Client: The target is the molybdopterin synthase sulfur carrier subunit from a Deltaproteobacteria bacterium: MGTNTSASPRKQFFPEAIRMRITLRYFAAVREKLRRSEEERDLPAGATVRTVWEMLVQEHPELSVMEKSMSFAVAQEYVDRDHPLQDNDELACIPPVSGGR

The starting nanobody, numbered sequentially along its chain, is: EVQLVESGGGQVETGGSLRLSCQASGSISKYFYIAWFRQRPGKEREFVATILNKGGATTYGSSVKGRFTISRDNAKSTVYLQMNSLKPEDTAVYYCYAYSSSSESWGQGTQVTVSS

Computed backbone of the complex, before any changes:
């Protein structure tokens, strides 16, 4: 906690029930474009798979070309984009498999 | 960052309705996640509803699903919470919240009191 962050003592709500920590795992073209295979993120409560994807596209607009073809998994099961995330979930971001090229 | 001001709180009897508004001081279009949270007496702040910018997808807490509706009007920089079929356990301070990858903002809250 830095000495220049005096903004921290504002009357702000502490985030125990309002945040969750998610591990994001990246495969294939997503891993290549992001140059990492995984990372952890703090997300606001109520976030879904769609929330994460919009966050990633905002940070890396080049991902938008894959939006309609992406698959997602939580706990090794495919989920849709409306799937709610929970604290400590691992979300796999899986682009389509290149079949021959 | 954006300043958020909630309004529309007040006192209402069980079964009644209220509509909360969250007015932003600037554009809310870059905030891909806008939400309402609430803090009930003696409880920690809890999630109520969220709306995403693209497509307008919504998600609700289980205790309010079917009774509350979140919506947004980017042209007016405003987010709404329509609260129907109110119950005494909905009594809380309601907070507006906006989130993007680079910033977040909380409103100061508006009190909702549901009397039996």
């Amino acid at each position: 906690m830095g000495t220049n962050t005096s903004a921290s003592p504002r009357k702000q709500f502490f985030p125990e029930a309002i945040r969750m920590r998610i591990t994001l795992r990246y495969f294939a073209a997503v891993r290549e474009k992001l140059r990492r295979s995984e990372e952890e993120r703090d997300l606001p409560a109520g976030a879904t798979v769609r929330t994460v994807w919009e966050m990633l596209v905002q940070e890396h607009p080049e991902l938008s070309v894959m939006e309609k073809s992406m698959s997602f998994a939580v706990a090794q099961e495919y989920v849709d984009r409306d799937h709610p995330l929970q604290d400590n979930d691992e979300l796999a971001c899986i682009p389509p498999v290149s079949g021959g090229r | 960052e954006v300043q958020l001001v909630e309004s529309g709180g007040g006192q209402v009897e069980t079964g009644g309705s209220l509509r909360l508004s969250c007015q932003a001081s600037g554009s809310i279009s870059k905030y891909f996640y806008i939400a309402w949270f609430r803090q009930r007496p003696g409880k920690e702040r809890e999630f109520v509803a969220t709306i995403l910018n693209k497509g307008g997808a919504t998600t609700y807490g289980s205790s309010v699903k079917g009774r509350f509706t979140i919506s947004r009007d980017n042209a007016k920089s405003t987010v709404y919470l329509q609260m129907n079929s109110l119950k005494p356990e909905d009594t809380a301070v309601y907070y507006c919240y906006a989130y993007s990858s680079s910033s977040e903002s909380w409103g100061q809250g508006t009190q909702v009191t549901v009397s039996s």

Consultant: All structures and binding outcomes here are computed predictions, not experimental measurements.

Client: Binder Y99 rests on target P44, and binder S101 hydrogen-bonds to target E59. What would you anticipate from Y99D with S101A?

Consultant: A large predicted decline, so the start remains our template. No reliable pose emerges; losing the aromatic cover on target P44 may contribute.

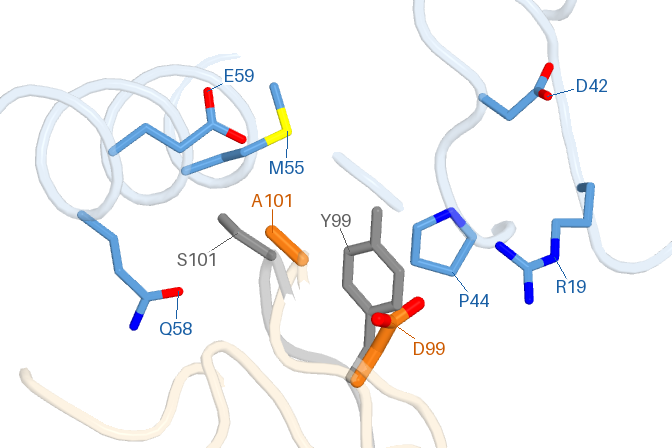
Y99D and S101A overlaid on the earlier pose, with old side chains gray, new ones orange, and target residues including P44 and E59 blue. Here and below, any dashes link polar atoms that lie close in one sampled model; the text goes by what most predictions agree on, which may be fewer bonds.

Client: Binder T59 grazes target G46 and T48, while binder Y97 touches target P44 and hydrogen-bonds to R19. Do T59K and Y97W make a stronger partner?

Consultant: No, a far weaker one is predicted, with no convincing placement. Tryptophan lacks tyrosine's hydroxyl, which may cost the bond to target R19.

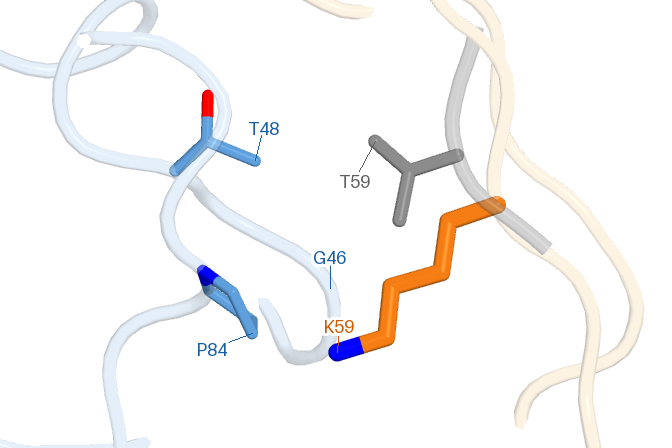
T59K near target G46, T48 and P84.

Client: At those same positions, is T59H with Y97E worth pursuing?

Consultant: No, modelled binding is much worse, and the pose is uncertain. Glutamate could attract target R19, but offers P44 no ring.

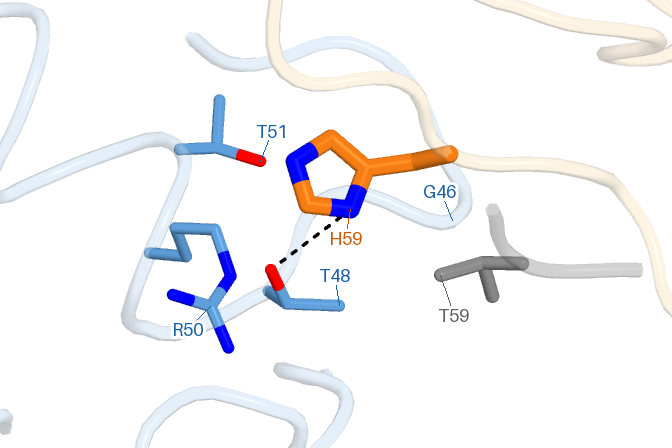
T59H near target G46, T48 and R50.

Client: Binder L52 touches target R50, T51 and E54. What would you expect from L52D, together with Y99W over target P44?

Consultant: A predicted improvement, making this the template. In a shifted pose, binder D52 forms a salt bridge with target R50, and binder W99 covers target L43 and P44. Charge pairing and the broader ring may outweigh repulsion from target D82 and binder E104's lost bridge to target R19.

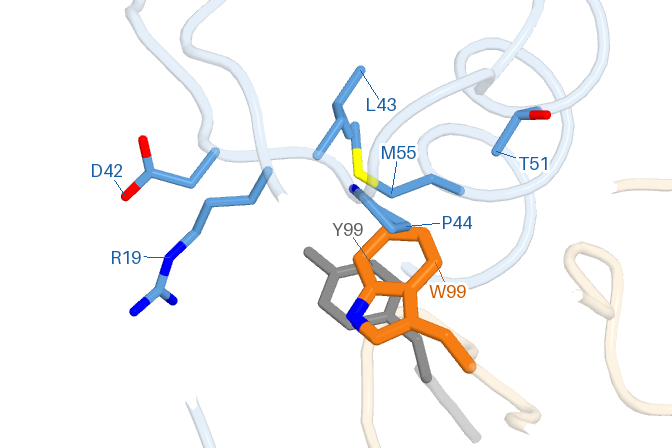
Y99W near target L43, P44 and M55.

Client: Binder G55 skims target R50, and binder Y97 now only brushes target F13 and P44. Do G55A and Y97W give a stronger partner?

Consultant: No, a much weaker one is expected, without a dependable pose. Such light contacts don't explain the drop.

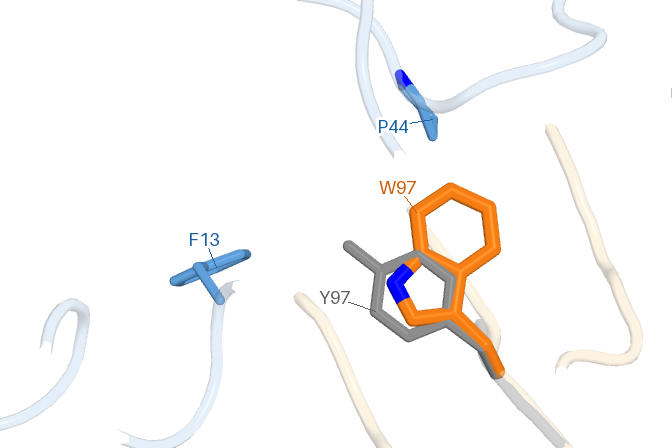
Y97W overlaid on the earlier pose, near target F13 and P44.

Client: Binder S101 touches target M55 and E59 and hydrogen-bonds to Q58, partly through its backbone. Is S101P, with G55N beside target R50, worth pursuing?

Consultant: No, predicted binding is far worse. The pose moves, and binder N55 meets target R50, but binder P101 retains only target M55. Proline lacks both an amide hydrogen and a hydroxyl, plausibly explaining the lost bonds.

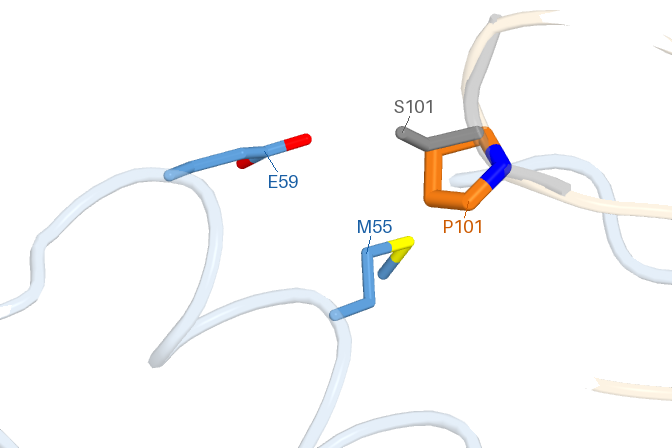
S101P near target M55 and E59, with the old binder overlaid on the new pose.

Client: Binder Y33 covers target P44, A45, A47 and T51, bonding to A45's backbone. Binder K54 touches target E54 and pairs with E67. What should Y33K with K54R do?

Consultant: Predicted binding falls sharply, leaving no trustworthy pose. Arginine preserves the charge at 54, so I suspect the lysine placed against a largely nonpolar patch.

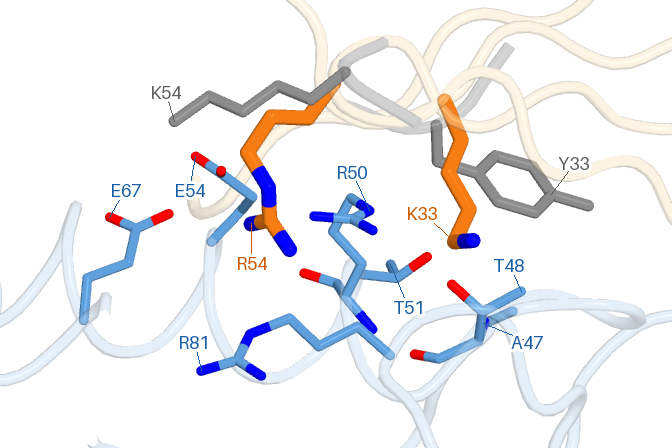
Y33K and K54R overlaid on the earlier pose, near target A47, T51, E54 and E67.

Client: Binder E104 lies against target F13, and binder S101 bonds to target Q58. Do S101Y and E104W make a stronger partner?

Consultant: No, a far weaker one in the model. Binder Y101 keeps the backbone bond but loses target M55, and binder W104 hardly reaches target F13. Binder K54's salt bridge also disappears, suggesting the added bulk disturbs the fit.

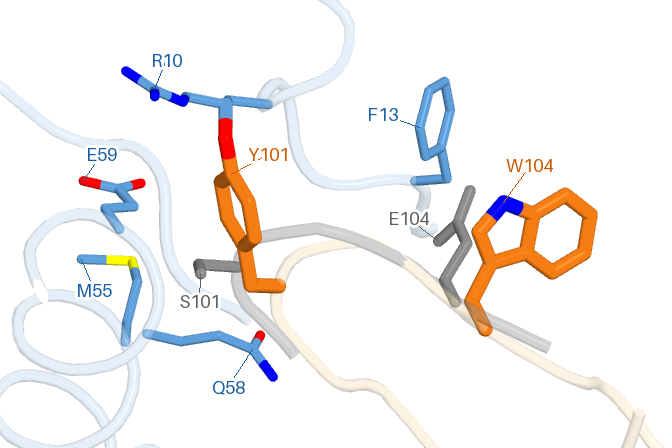
S101Y and E104W near target F13, Q58 and E59.

Client: Is Y33D, on the target's P44 to A47 patch, worth pursuing with G55L beside target R50?

Consultant: No, computed binding is much worse, with no settled pose. As with lysine, burying a charge at binder position 33 is probably costly.

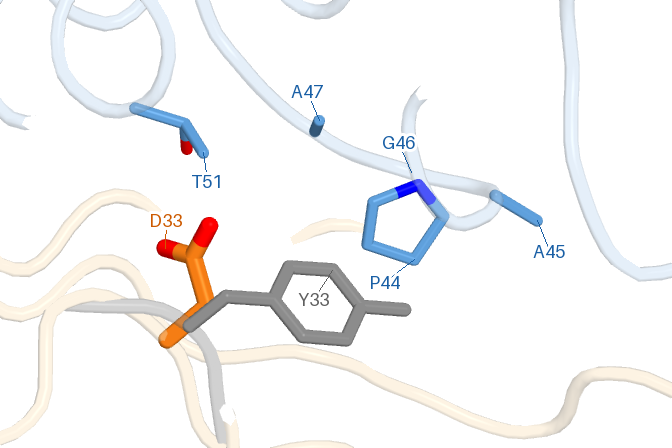
Y33D overlaid on the earlier pose, near target P44, A45 and A47.

Client: Binder Y97 and E104 both border target F13. What do you anticipate from Y97W with E104D?

Consultant: A steep predicted decline, again without a credible pose. Every trial containing Y97W has fared badly, suggesting tryptophan fits poorly, though none isolates it.

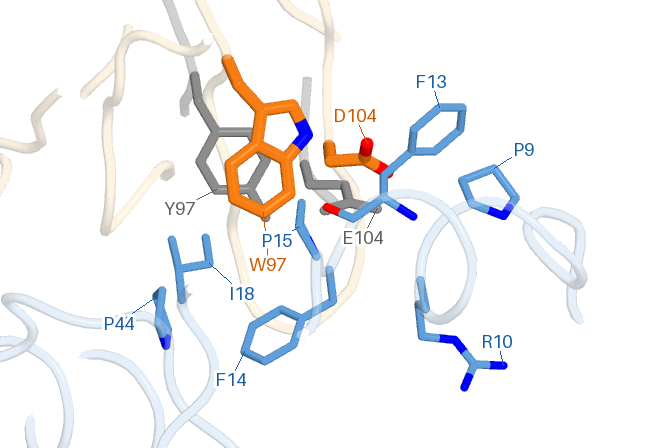
Y97W and E104D near target F13, I18 and P44.

Client: Binder F32 lies across target helix residues T51, E54, M55 and Q58, and binder S101 also holds Q58. Do F32D and S101G give a stronger partner?

Consultant: No, a weaker one is predicted. The pose shifts, binder G101 makes no lasting contact, and binder D32 sits beside target E54. Like-charge repulsion and lost packing probably both matter.

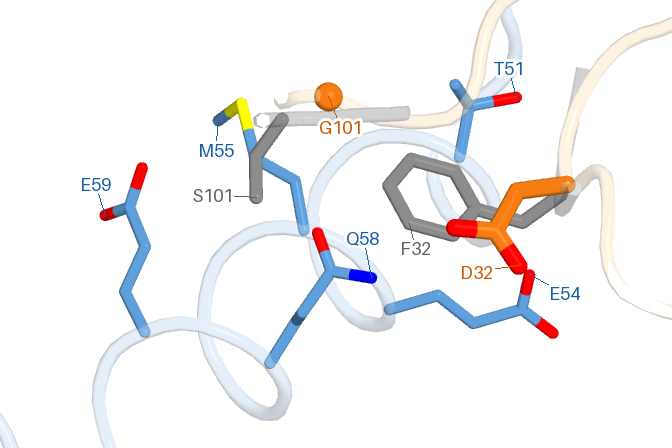
F32D and S101G near target E54, M55 and Q58.

Client: Is F32D on that helix worth pursuing with K54N, which replaces the binder lysine paired with target E67?

Consultant: No, it is expected to bind far worse, and cannot be placed reliably. Adding an acid and removing a positive charge likely suits this acidic surface poorly.

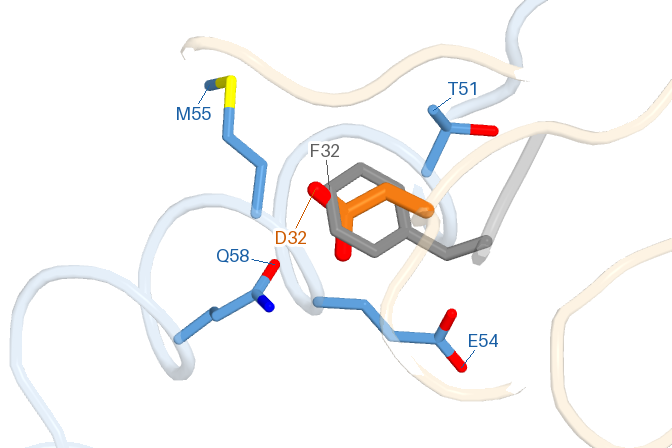
F32D near target T51, E54, M55 and Q58.

Client: Binder W99 covers target L43 and P44, while binder S101 meets target M55, Q58 and E59. What would W99L with S101Y do?

Consultant: Modelled binding drops greatly. In an altered pose, binder L99 loses target L43 and binder Y101 loses target M55. Leucine may be too small for its site, and tyrosine too large.

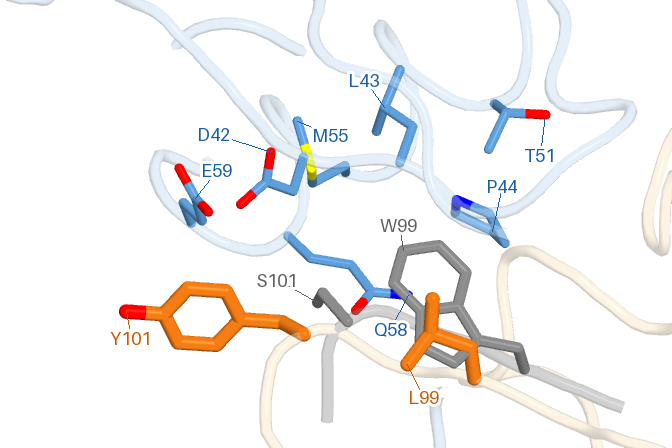
W99L and S101Y near target L43, P44, M55 and Q58.

Client: Binder Y33 bonds to target A45, and binder E104 touches target F13. Do Y33M and E104Y make a stronger partner?

Consultant: No, a weaker one by prediction. Binder M33 keeps target P44 and A47 but loses A45 and T51, while binder Y104 meets target Q12. Either substitution could be responsible.

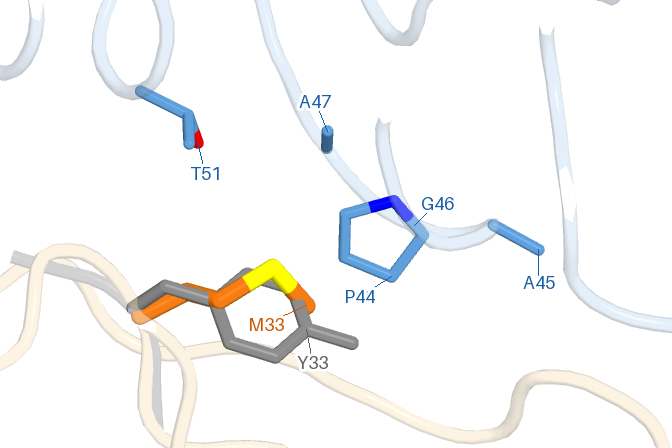
Y33M near target P44, A45 and A47.

Client: Binder F32 spans the target helix from T51 to Q58, and binder Y33 the patch around target A45. Is F32I with Y33L worth pursuing?

Consultant: Yes, it is predicted to bind better and becomes the template. Binder I32 keeps the helix contacts, and binder L33 touches target P44 and A47 without the A45 bond. The pose shifts, and binder T50 hydrogen-bonds to target G46's backbone. Compact, branched hydrophobes may let the surfaces settle together.

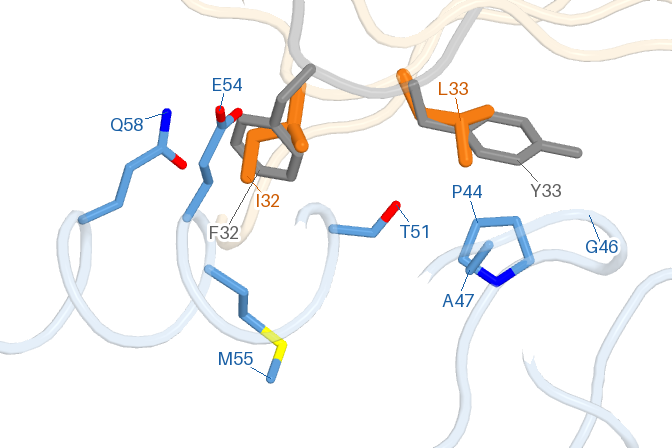
F32I and Y33L near target P44, A47, T51 and M55.

Client: Binder G55 scarcely reaches target R50, and binder S102 has no persistent contact. What do you expect from G55Y with S102F?

Consultant: A predicted improvement, carried forward as the template. Binder Y55 lies on target R50 and E54 and hydrogen-bonds to E67, while binder F102 covers target Q58 and E59. Rings packed along these long polar side chains apparently outweigh binder D52's lost salt bridge.

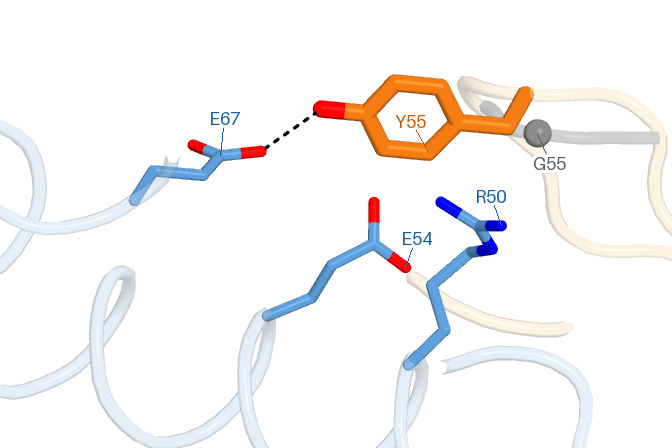
G55Y near target R50, E54 and E67.

Client: Binder S101 and F102 both contact target Q58 and E59. Do S101V and F102Y give a stronger partner?

Consultant: No, a roughly equivalent one is predicted, so the template stays. Binder V101 keeps the backbone bond and adds target M55; binder Y102 bonds to target Q58's backbone but loses E59. Gains and losses may cancel.

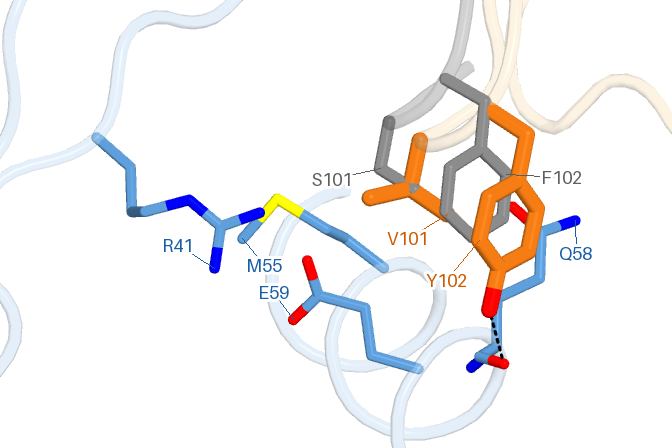
S101V and F102Y near target M55, Q58 and E59.

Client: Binder L33 now touches target A47 and T51, and binder Y97 again bonds to target R19 and rests on P44. Is L33F with Y97H worth pursuing?

Consultant: No, predicted binding is worse. Binder F33 trades target A47 for P44, binder H97 only grazes its partners, and the bonds to target G46 vanish. Histidine may be too short, and phenylalanine may displace the loop.

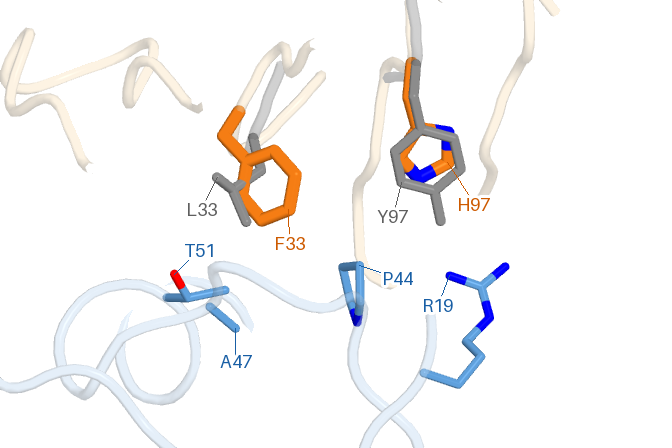
L33F and Y97H near target R19, P44, A47 and T51.

Client: Binder K54 now just brushes target E54, as binder S100 does target Q58. What would K54Q with S100D bring?

Consultant: Essentially no predicted change, so neither is kept. Binder Q54 remains marginal and binder D100 leans on target Q58; both positions seem peripheral here.

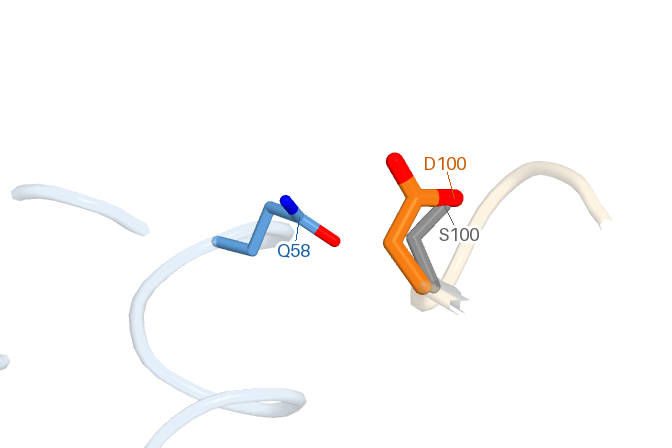
S100D near target Q58.

Client: Which design comes out best overall?

Consultant: The one carrying F32I, Y33L, L52D, G55Y, Y99W and S102F, predicted to bind far better than the start, with a confidently modelled interface: EVQLVESGGGQVETGGSLRLSCQASGSISKYILIAWFRQRPGKEREFVATIDNKYGATTYGSSVKGRFTISRDNAKSTVYLQMNSLKPEDTAVYYCYAWSSFSESWGQGTQVTVSS

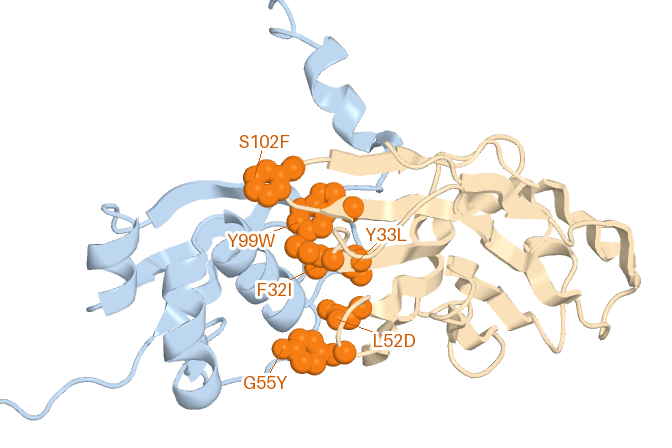
The final complex, with the target pale blue, the binder pale orange, and side chains differing from the start as orange spheres.

Client: What does this target want from a binder?

Consultant: The predictions favor a hydrophobic center: branched binder I32 and L33 against the target's T51 helix and A47, and broad binder W99 over target L43, P44 and M55. Around it, they favor binder Y97 and E104 pairing with target R19, binder T50 and T59 bonding to target G46's backbone, and a small residue at binder 101 whose backbone holds target Q58. Binder D52 beside target R50 and aromatics at binder 55 and 102 extend the interface.

They disfavor charges at binder 32, 33 or 99, replacing Y97, and proline or tyrosine at 101. Because the substitutions come in pairs, each single-position preference remains an inference.